The target was the WXG100 family type VII secretion target from Priestia.

Target sequence: MNIDKTEKLLKEKEALDELDQKLLHYINQVKTEEHVFRQLVNELGTWKSGNGSESFEEASEDFLKTFGQKVSQLEAISIEISGAKQGIDALINVEMNKGPKW

Starting minibinder sequence: MSKAEALRIIMEALDEAEDVAEEKGHKKAIRLVRLLKKNYVIIFLDDDGDDLDEDTLQKLVSEAEIFSRYIKAVAEDDGDDADDD

Structure prediction before any mutation:
Amino acid sequence: MNIDKTEKLLKEKEALDELDQKLLHYINQVKTEEHVFRQLVNELGTWKSGNGSESFEEASEDFLKTFGQKVSQLEAISIEISGAKQGIDALINVEMNKGPKW
Amino acid sequence: MSKAEALRIIMEALDEAEDVAEEKGHKKAIRLVRLLKKNYVIIFLDDDGDDLDEDTLQKLVSEAEIFSRYIKAVAEDDGDDADDD
């Protein structure tokens, strides 16, 4: 076992853990704010000064479609980080099984 | 147009709407425009290169102009500063 290599792998995993936790927290905040956004669009979309409200509602739905695609990309990044952590765990296990020659 | 140019145009349009909403004290319009600004920044967090092609950028800019015009109109109308002069 190479202690320096194992220690480096553990530090790398800790960095990915921290990144993943921040990313997941961010994604959850973004999803919560999306619900608030939809409520505000509905409330303001009932304003009756003319046909402007229809254009606003159409733009809002199209914007939310684009926004949802971005949120999905952020979730995919979290899945990639989880995979990288699993790969590091496998490498740590390999290093730890290189103990005394027998 | 570039992603940086598109975002600048979007934020300028939303800043105009935010200024009007704040001047009129329209709390819901203020909250909506601030959410829009935040959400546009999130959309422009792009590191894969293909999600914001030129057609999408033009669409996002057009939508920001629609948001800005509508939010300004709502804030001015609901501001209820009925100056009949």
């Amino acid at each position: 076992m190479n202690i320096d290599k194992t220690e480096k792998l553990l530090k790398e995993k800790e960095a990915l853990d921290e990144l993943d936790q921040k990313l997941l927290h961010y994604i959850n905040q973004v999803k919560t704010e999306e619900h608030v956004f939809r409520q505000l669009v509905n409330e303001l979309g009932t304003w009756k000064s003319g046909n402007g409200s229809e254009s606003f509602e159409e733009a809002s739905e199209d914007f939310l479609k684009t926004f949802g695609q971005k949120v999905s990309q952020l979730e995919a990044i979290s899945i990639e980080i989880s995979g990288a952590k699993q790969g590091i765990d496998a490498l740590i296990n390999v290093e730890m099984n290189k103990g005394p020659k027998w | 147009m570039s992603k940086a140019e598109a975002l600048r145009i979007i934020m300028e349009a939303l800043d105009e709407a935010e200024d009007v909403a704040e001047e009129k004290g329209h709390k819901k319009a203020i909250r909506l425009v601030r959410l829009l600004k935040k959400n546009y920044v999130i959309i422009f967090l792009d590191d894969d290169g293909d999600d914001l092609d030129e057609d999408t950028l033009q669409k996002l800019v057009s939508e920001a102009e629609i948001f800005s015009r509508y939010i300004k109109a709502v804030a001015e109308d609901d501001g209820d500063d009925a100056d009949d002069d």

All structures, and the effect of every sequence change, were computed predictions rather than measurements.

## Step 1: positions 58 and 73

In the prediction, the Q58->R, A73->G variant seemed to bind about as strongly as the starting design, which remained the running best. Binder position 58 had no stable target contact with either side chain, and position 73 only grazed target W47, with or without its methyl group. Elsewhere, binder L45 lost its backbone hydrogen bond to target K70 at no evident cost.

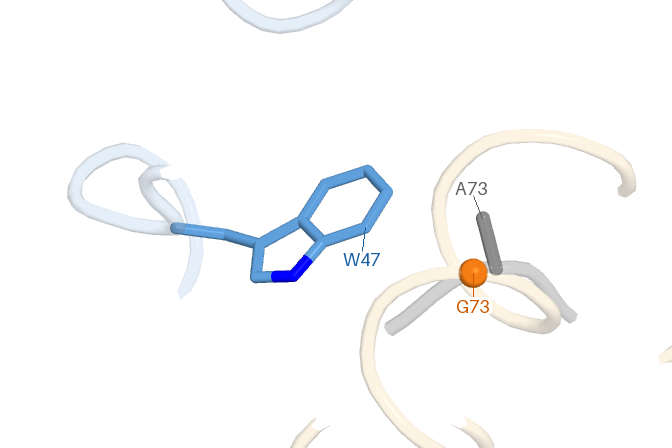
A73->G beside target W47, with the old side chain in gray, the new in orange and the target in blue. Throughout, dashed lines are the polar contacts of just the one model drawn; the discussion ignores those that don't recur across predictions.

## Step 2: positions 29 and 39

The prediction for A29->I with N39->W was essentially unaltered binding, and neither edit was kept. Binder I29 packed against target L44, which alanine had hardly reached. Binder W39 retained asparagine's contacts with target F63 and F67 and added E33, E34 and F37. Losses nearby may have offset this: binder L32 left target L44 and F56, and binder L35 left target V36.

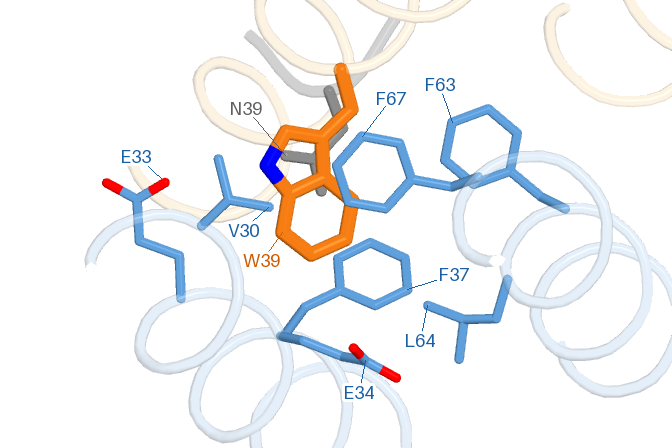
N39->W among target E33, E34, F37, F63 and F67.

## Step 3: positions 28 and 40

According to the prediction, K28->E with Y40->W made the binder far worse at holding the target, and the pair was dropped. In helix 2, binder K28 had rested on target L40 and formed a salt bridge with target E43. Glutamate lost both and put like charges together. Binder position 40 still touched target F63, so charge reversal was the likelier cause, though it was not tested alone.

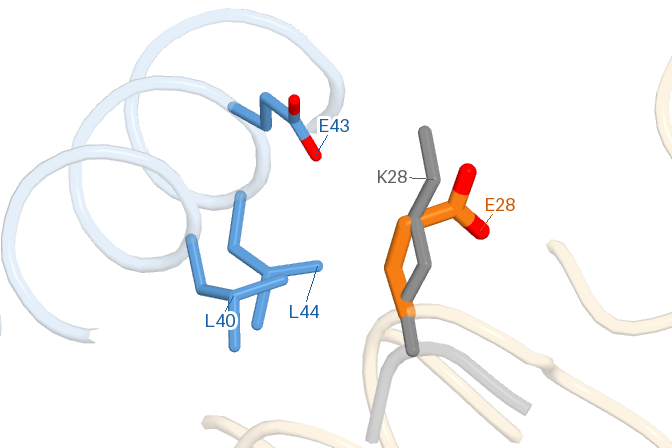
K28->E near target L40, E43 and L44.

## Step 4: positions 66 and 74

Relative to the running best, I66->R with V74->L greatly weakened the predicted association, and both were discarded. In helix 3, binder I66 had packed against target S55 and A59, which arginine only brushed. Binder L74 kept target W47 and added L44, but binder Y70 lost its hydrogen bond to the target L44 backbone. A long, charged side chain was probably a poor substitute for compact, nonpolar isoleucine.

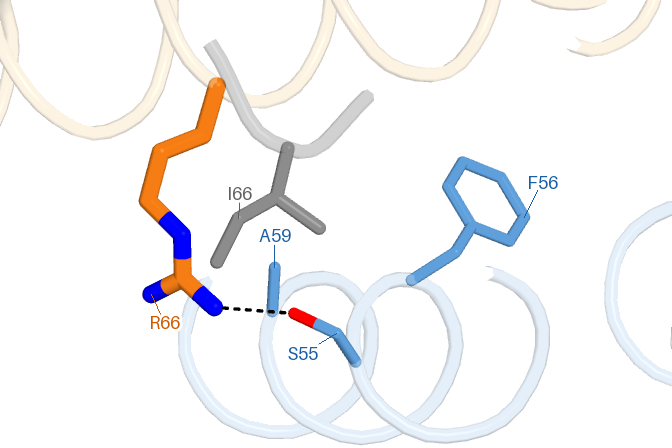
I66->R opposite target S55, F56 and A59.

## Step 5: positions 47 and 59

Predicted binding after D47->N and K59->R was about the same, so the running best stood. Binder loop residue D47 had skimmed target I77, whereas asparagine hydrogen-bonded to target Q73. Binder R59 preserved lysine's salt bridge with target D62 and added a hydrogen bond to target T66. Such bonds may have gained little because they replaced bonds to water.

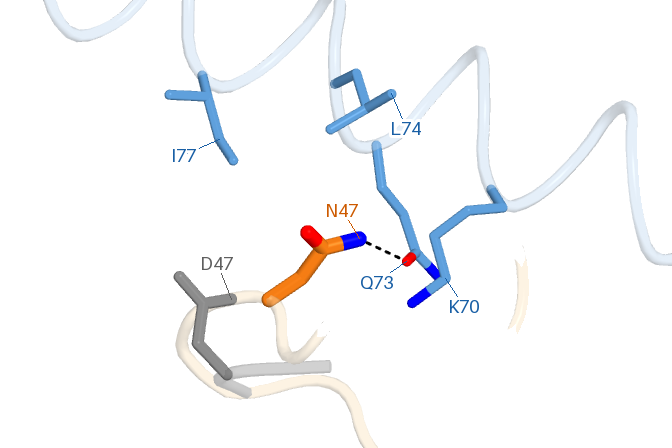
D47->N near target K70, Q73, L74 and I77.

## Step 6: positions 40 and 43

The variant with Y40->R and I43->T showed a loss in predicted affinity and was set aside. Binder I43 had lain against target F63, T66 and F67, while the smaller, more polar threonine made no lasting contact. Binder N39 and I42 also lost target F67. Thinner cover of this aromatic patch plausibly explained the loss, although binder R40, still against target F63, also brought a charge to it.

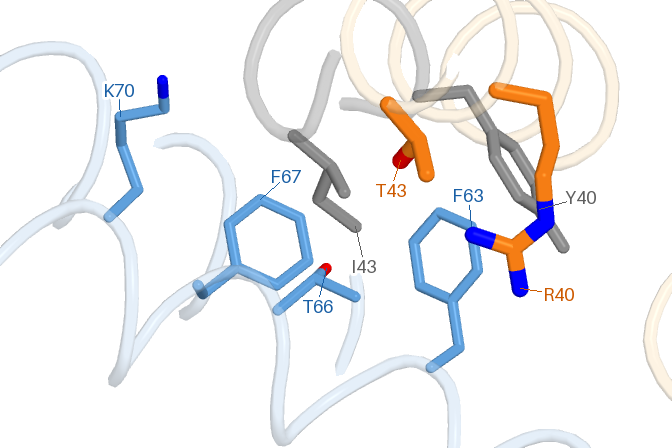
I43->T and Y40->R with target F63, T66, F67 and K70.

## Step 7: positions 39 and 70

As modelled, the N39->F, Y70->R variant appeared to bind more strongly than the running best, and it took that place. Binder F39 extended asparagine's contacts from target F63 and F67 to E33, E34 and F37. Binder Y70 had hydrogen-bonded to the target backbone at L44. Arginine bonded there and at G45 and W47, while still lying against target W47, S53 and F56.

Both changes made chemical sense, since a phenyl ring suits an aromatic patch and arginine can donate hydrogen bonds to several backbone carbonyls. Their shares of the gain could not be separated.

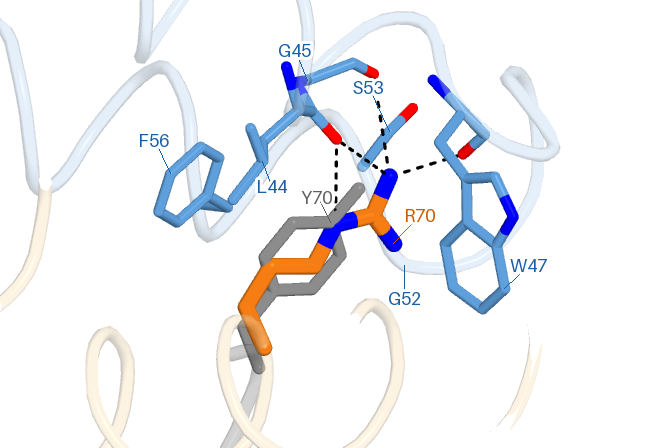
Y70->R among target L44, G45, W47, G52, S53 and F56.

## Step 8: positions 39 and 70

For F39->N with R70->M, the computed result was severely impaired binding, so F39 and R70 stayed in the binder. Asparagine gave up target E33, E34 and F37. Methionine touched target K48 and F56, but its side chain could not donate hydrogen bonds to the backbone as arginine and tyrosine had. Either loss could have contributed.

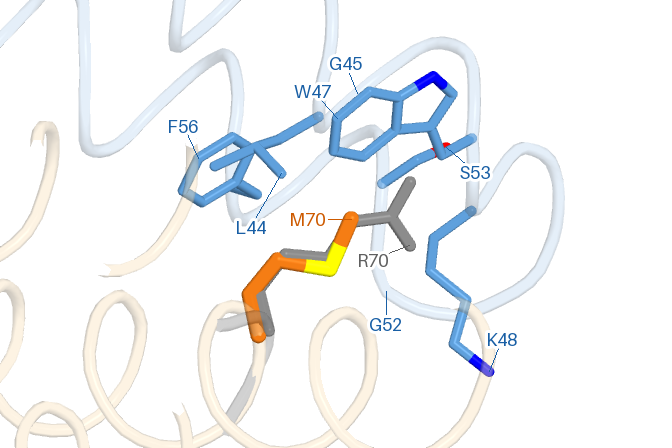
R70->M with target L44, G45, W47, K48 and F56.

## Step 9: positions 47 and 78

D47->V with D78->Q was predicted to make the binder better at holding the target, and both edits joined the running best. Binder D47 had lacked a stable contact, whereas valine packed against target K70, Q73 and I77. Binder Q78 settled on target W47, which aspartate had only grazed, and binder L45 regained its backbone hydrogen bond to target K70. Each edit exchanged a negative charge for added packing, so either or both may have helped.

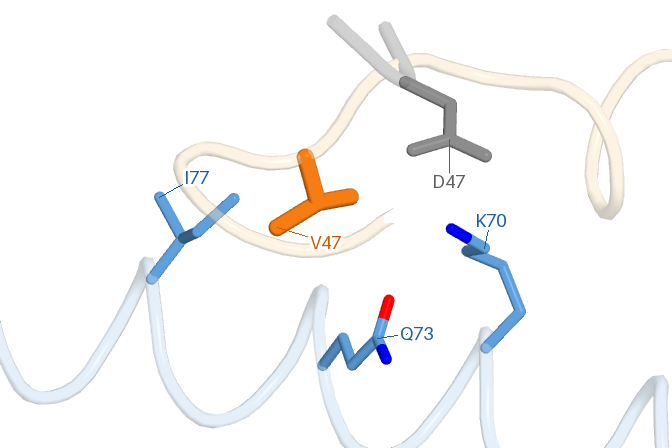
D47->V beside target K70, Q73 and I77, with the old binder laid onto the new pose.

## Step 10: positions 45 and 63

Compared with the running best, L45->M with E63->Q left the modelled association much as it was, and neither was adopted. Binder M45 kept the backbone bond to target K70 and reached target L74. Binder Q63 replaced a like-charge pairing with target D62 by a hydrogen bond. Both looked favorable, so the contacts did not explain the lack of gain.

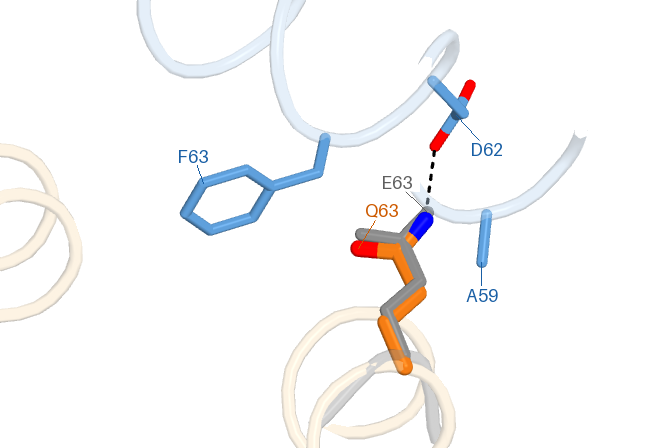
E63->Q near target A59, D62 and F63.

## Step 11: positions 32 and 35

Binding after L32->R and L35->F was predicted to be far weaker, and the edits were dropped. Binder L32 had packed against target F37 and L40, and binder L35 against target E33, V36 and F37. The variant could not be placed reliably on the target, so its contacts were unknown. A charge on this nonpolar surface, crowding by the larger ring, or both could have disrupted the fit.

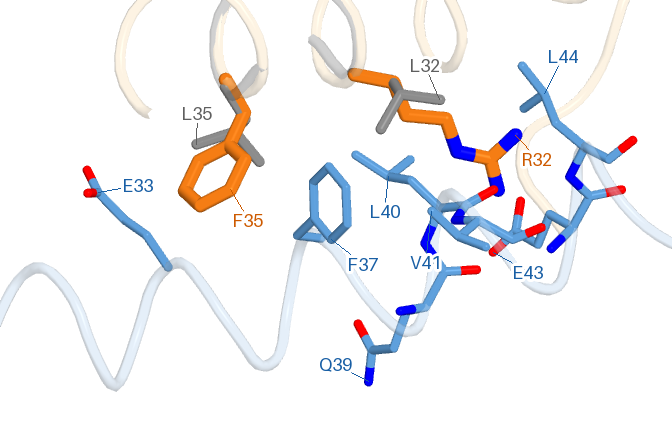
L35->F and L32->R laid onto the earlier design's pose, near target E33, F37, L40 and L44.

## Step 12: positions 42 and 77

The I42->V, D77->E variant gave no real change in computed affinity and was not retained. The shorter binder V42 lost target V30 but held Y26 and F67. Binder E77, like aspartate, lay against target W47 and formed a salt bridge with target K48, though the hydrogen bond to that tryptophan disappeared. These conservative edits apparently preserved enough of each site's chemistry.

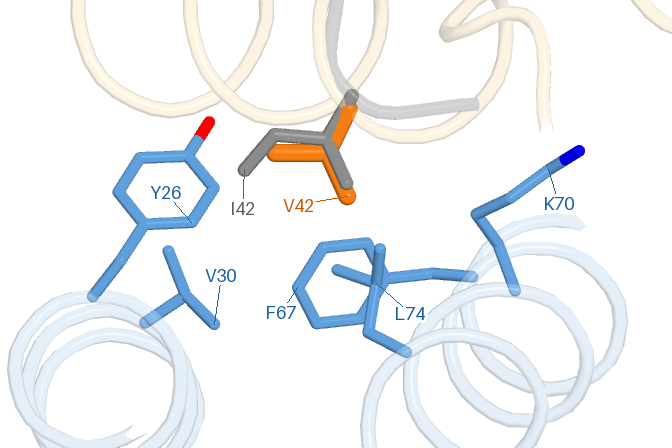
I42->V among target Y26, V30 and F67.

## Step 13: positions 31 and 63

The R31->L, E63->Q variant seemed, by prediction, to bind about as strongly as the running best, which stayed in place. Binder L31 rested on target L40 as arginine had, suggesting that this contact needed no charge. Binder Q63 again hydrogen-bonded to target D62, and removing the like-charge pairing again brought no apparent benefit.

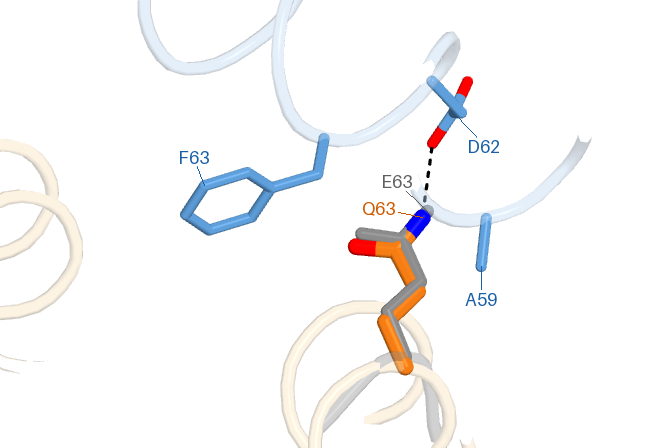
E63->Q with target A59, D62 and F63.

## Step 14: positions 43 and 56

The prediction for I43->W with T56->H was sharply impaired binding, and both were discarded. Binder position 56 had no persistent target contact before or after. Binder W43 kept target T66 and F67 but exchanged F63 for K70. Hydrogen bonds from binder L45 to target K70 and from binder K59 to target T66 also vanished. The bulky ring probably fitted poorly, though an effect of histidine on the binder's own helix could not be excluded.

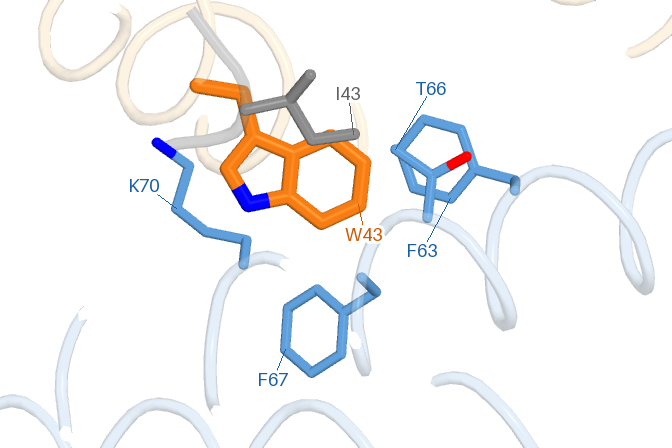
I43->W beside target F63, T66, F67 and K70.

## Step 15: positions 50 and 74

According to the prediction, D50->L with V74->F made the binder no better or worse at holding the target, so neither was carried forward. Binder position 50 stayed at the fringe, brushing target Q73 and now also K70. Binder F74 touched target L44 and W47 just as valine had. This tolerance of bulk suggested that I66->R, more than V74->L, lay behind the loss in step 4.

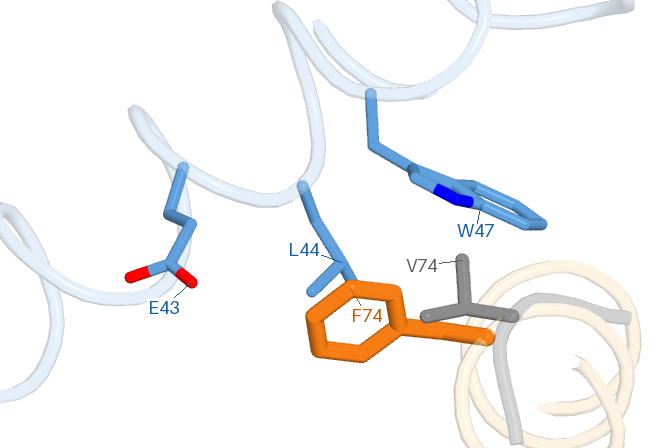
V74->F near target E43, L44 and W47.

## Step 16: positions 39 and 42

Relative to the running best, F39->L with I42->H weakened the computed association, and the pair was rejected. Binder L39 kept most of phenylalanine's contacts but lost target E34. Binder H42 retained isoleucine's packing and added hydrogen bonds to target Y26 and E33, while binder K28 and K38 lost packing elsewhere. Removing the phenyl ring, or placing polar histidine against target V30 and F67, may have outweighed the new bonds.

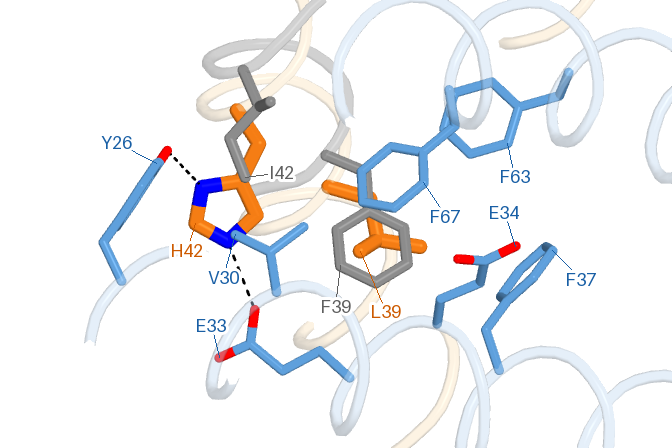
F39->L and I42->H among target Y26, V30, E33, E34, F37, F63 and F67.

## Step 17: positions 59 and 63

Expected binding after K59->R and E63->A was about the same, leaving the running best unchanged. Binder R59 kept the salt bridge with target D62 but lost the hydrogen bond to target T66. Binder A63 gave up target D62 and F63 and scarcely reached A59. Either glutamate's packing mattered little, or relief of its repulsion with target D62 balanced the loss.

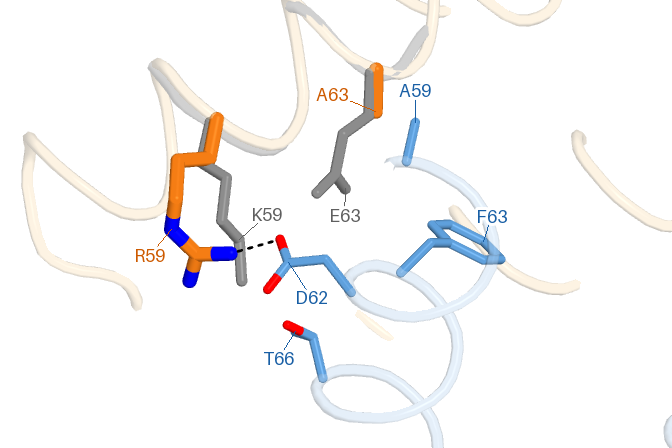
E63->A and K59->R opposite target A59, D62, F63 and T66.

## Step 18: positions 35 and 70

The L35->R, R70->Y variant lost predicted affinity and was not kept. Binder R35 stayed on target V36 and F37 but lost E33, forming no salt bridge with it. Binder R70 had hydrogen-bonded to the target backbone at L44, G45, W47 and N51, and tyrosine kept only the L44 bond. This fitted a preference for arginine at 70, although a charge beside nonpolar residues at 35 could also have been responsible.

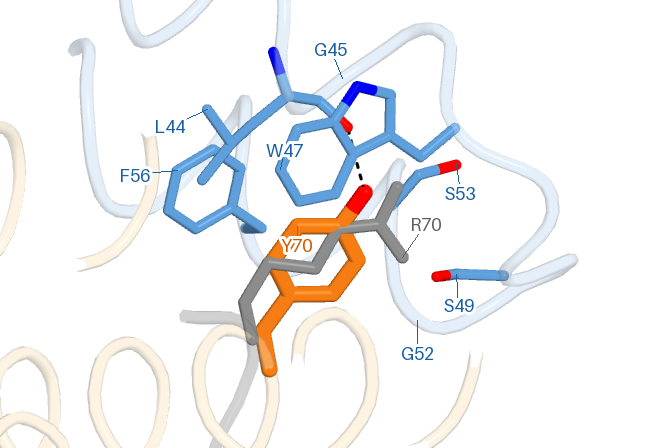
R70->Y with target L44, G45, W47, G52, S53 and F56.

## Final design

The best design overall came from step 9 and carried N39->F, D47->V, Y70->R and D78->Q. It was predicted to bind far better than the starting design, with a confidently modelled interface.

Final sequence: MSKAEALRIIMEALDEAEDVAEEKGHKKAIRLVRLLKKFYVIIFLDVDGDDLDEDTLQKLVSEAEIFSRRIKAVAEDQGDDADDD

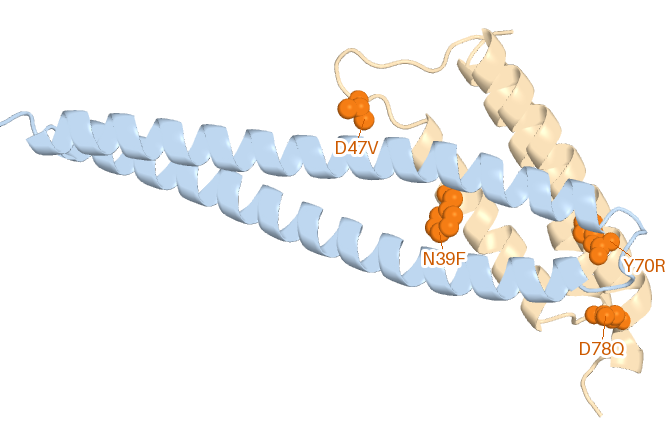
The whole final complex, with the target in pale blue, the binder in pale orange and side chains that differ from the start as orange spheres.

## What the predictions favored

The predictions favored a nonpolar face on binder helix 2, laid over target F37, L40, F63 and F67. It carried leucines at 32, 35 and 36, phenylalanine at 39, tyrosine at 40, isoleucine or valine at 42 and isoleucine at 43. On helix 3, binder I66 and F67 covered target F56 and A59, and arginine at 70 bonded to the target backbone around W47. Valine at binder 47 and glutamine at 78 were favored together. At the edges, binder K28, K38, K59 and D77 met opposite charges on target E43, E33, D62 and K48, respectively. Binder positions 31, 63 and 74 tolerated varied side chains.

Because edits came in pairs, the liabilities remained inferences. The predictions argued against a negative charge at binder 28, arginine at the nonpolar positions 32, 35 and 66, histidine at 42, a small polar or very bulky residue at 43, and giving up the ring at 39 or the backbone hydrogen bonds from 70.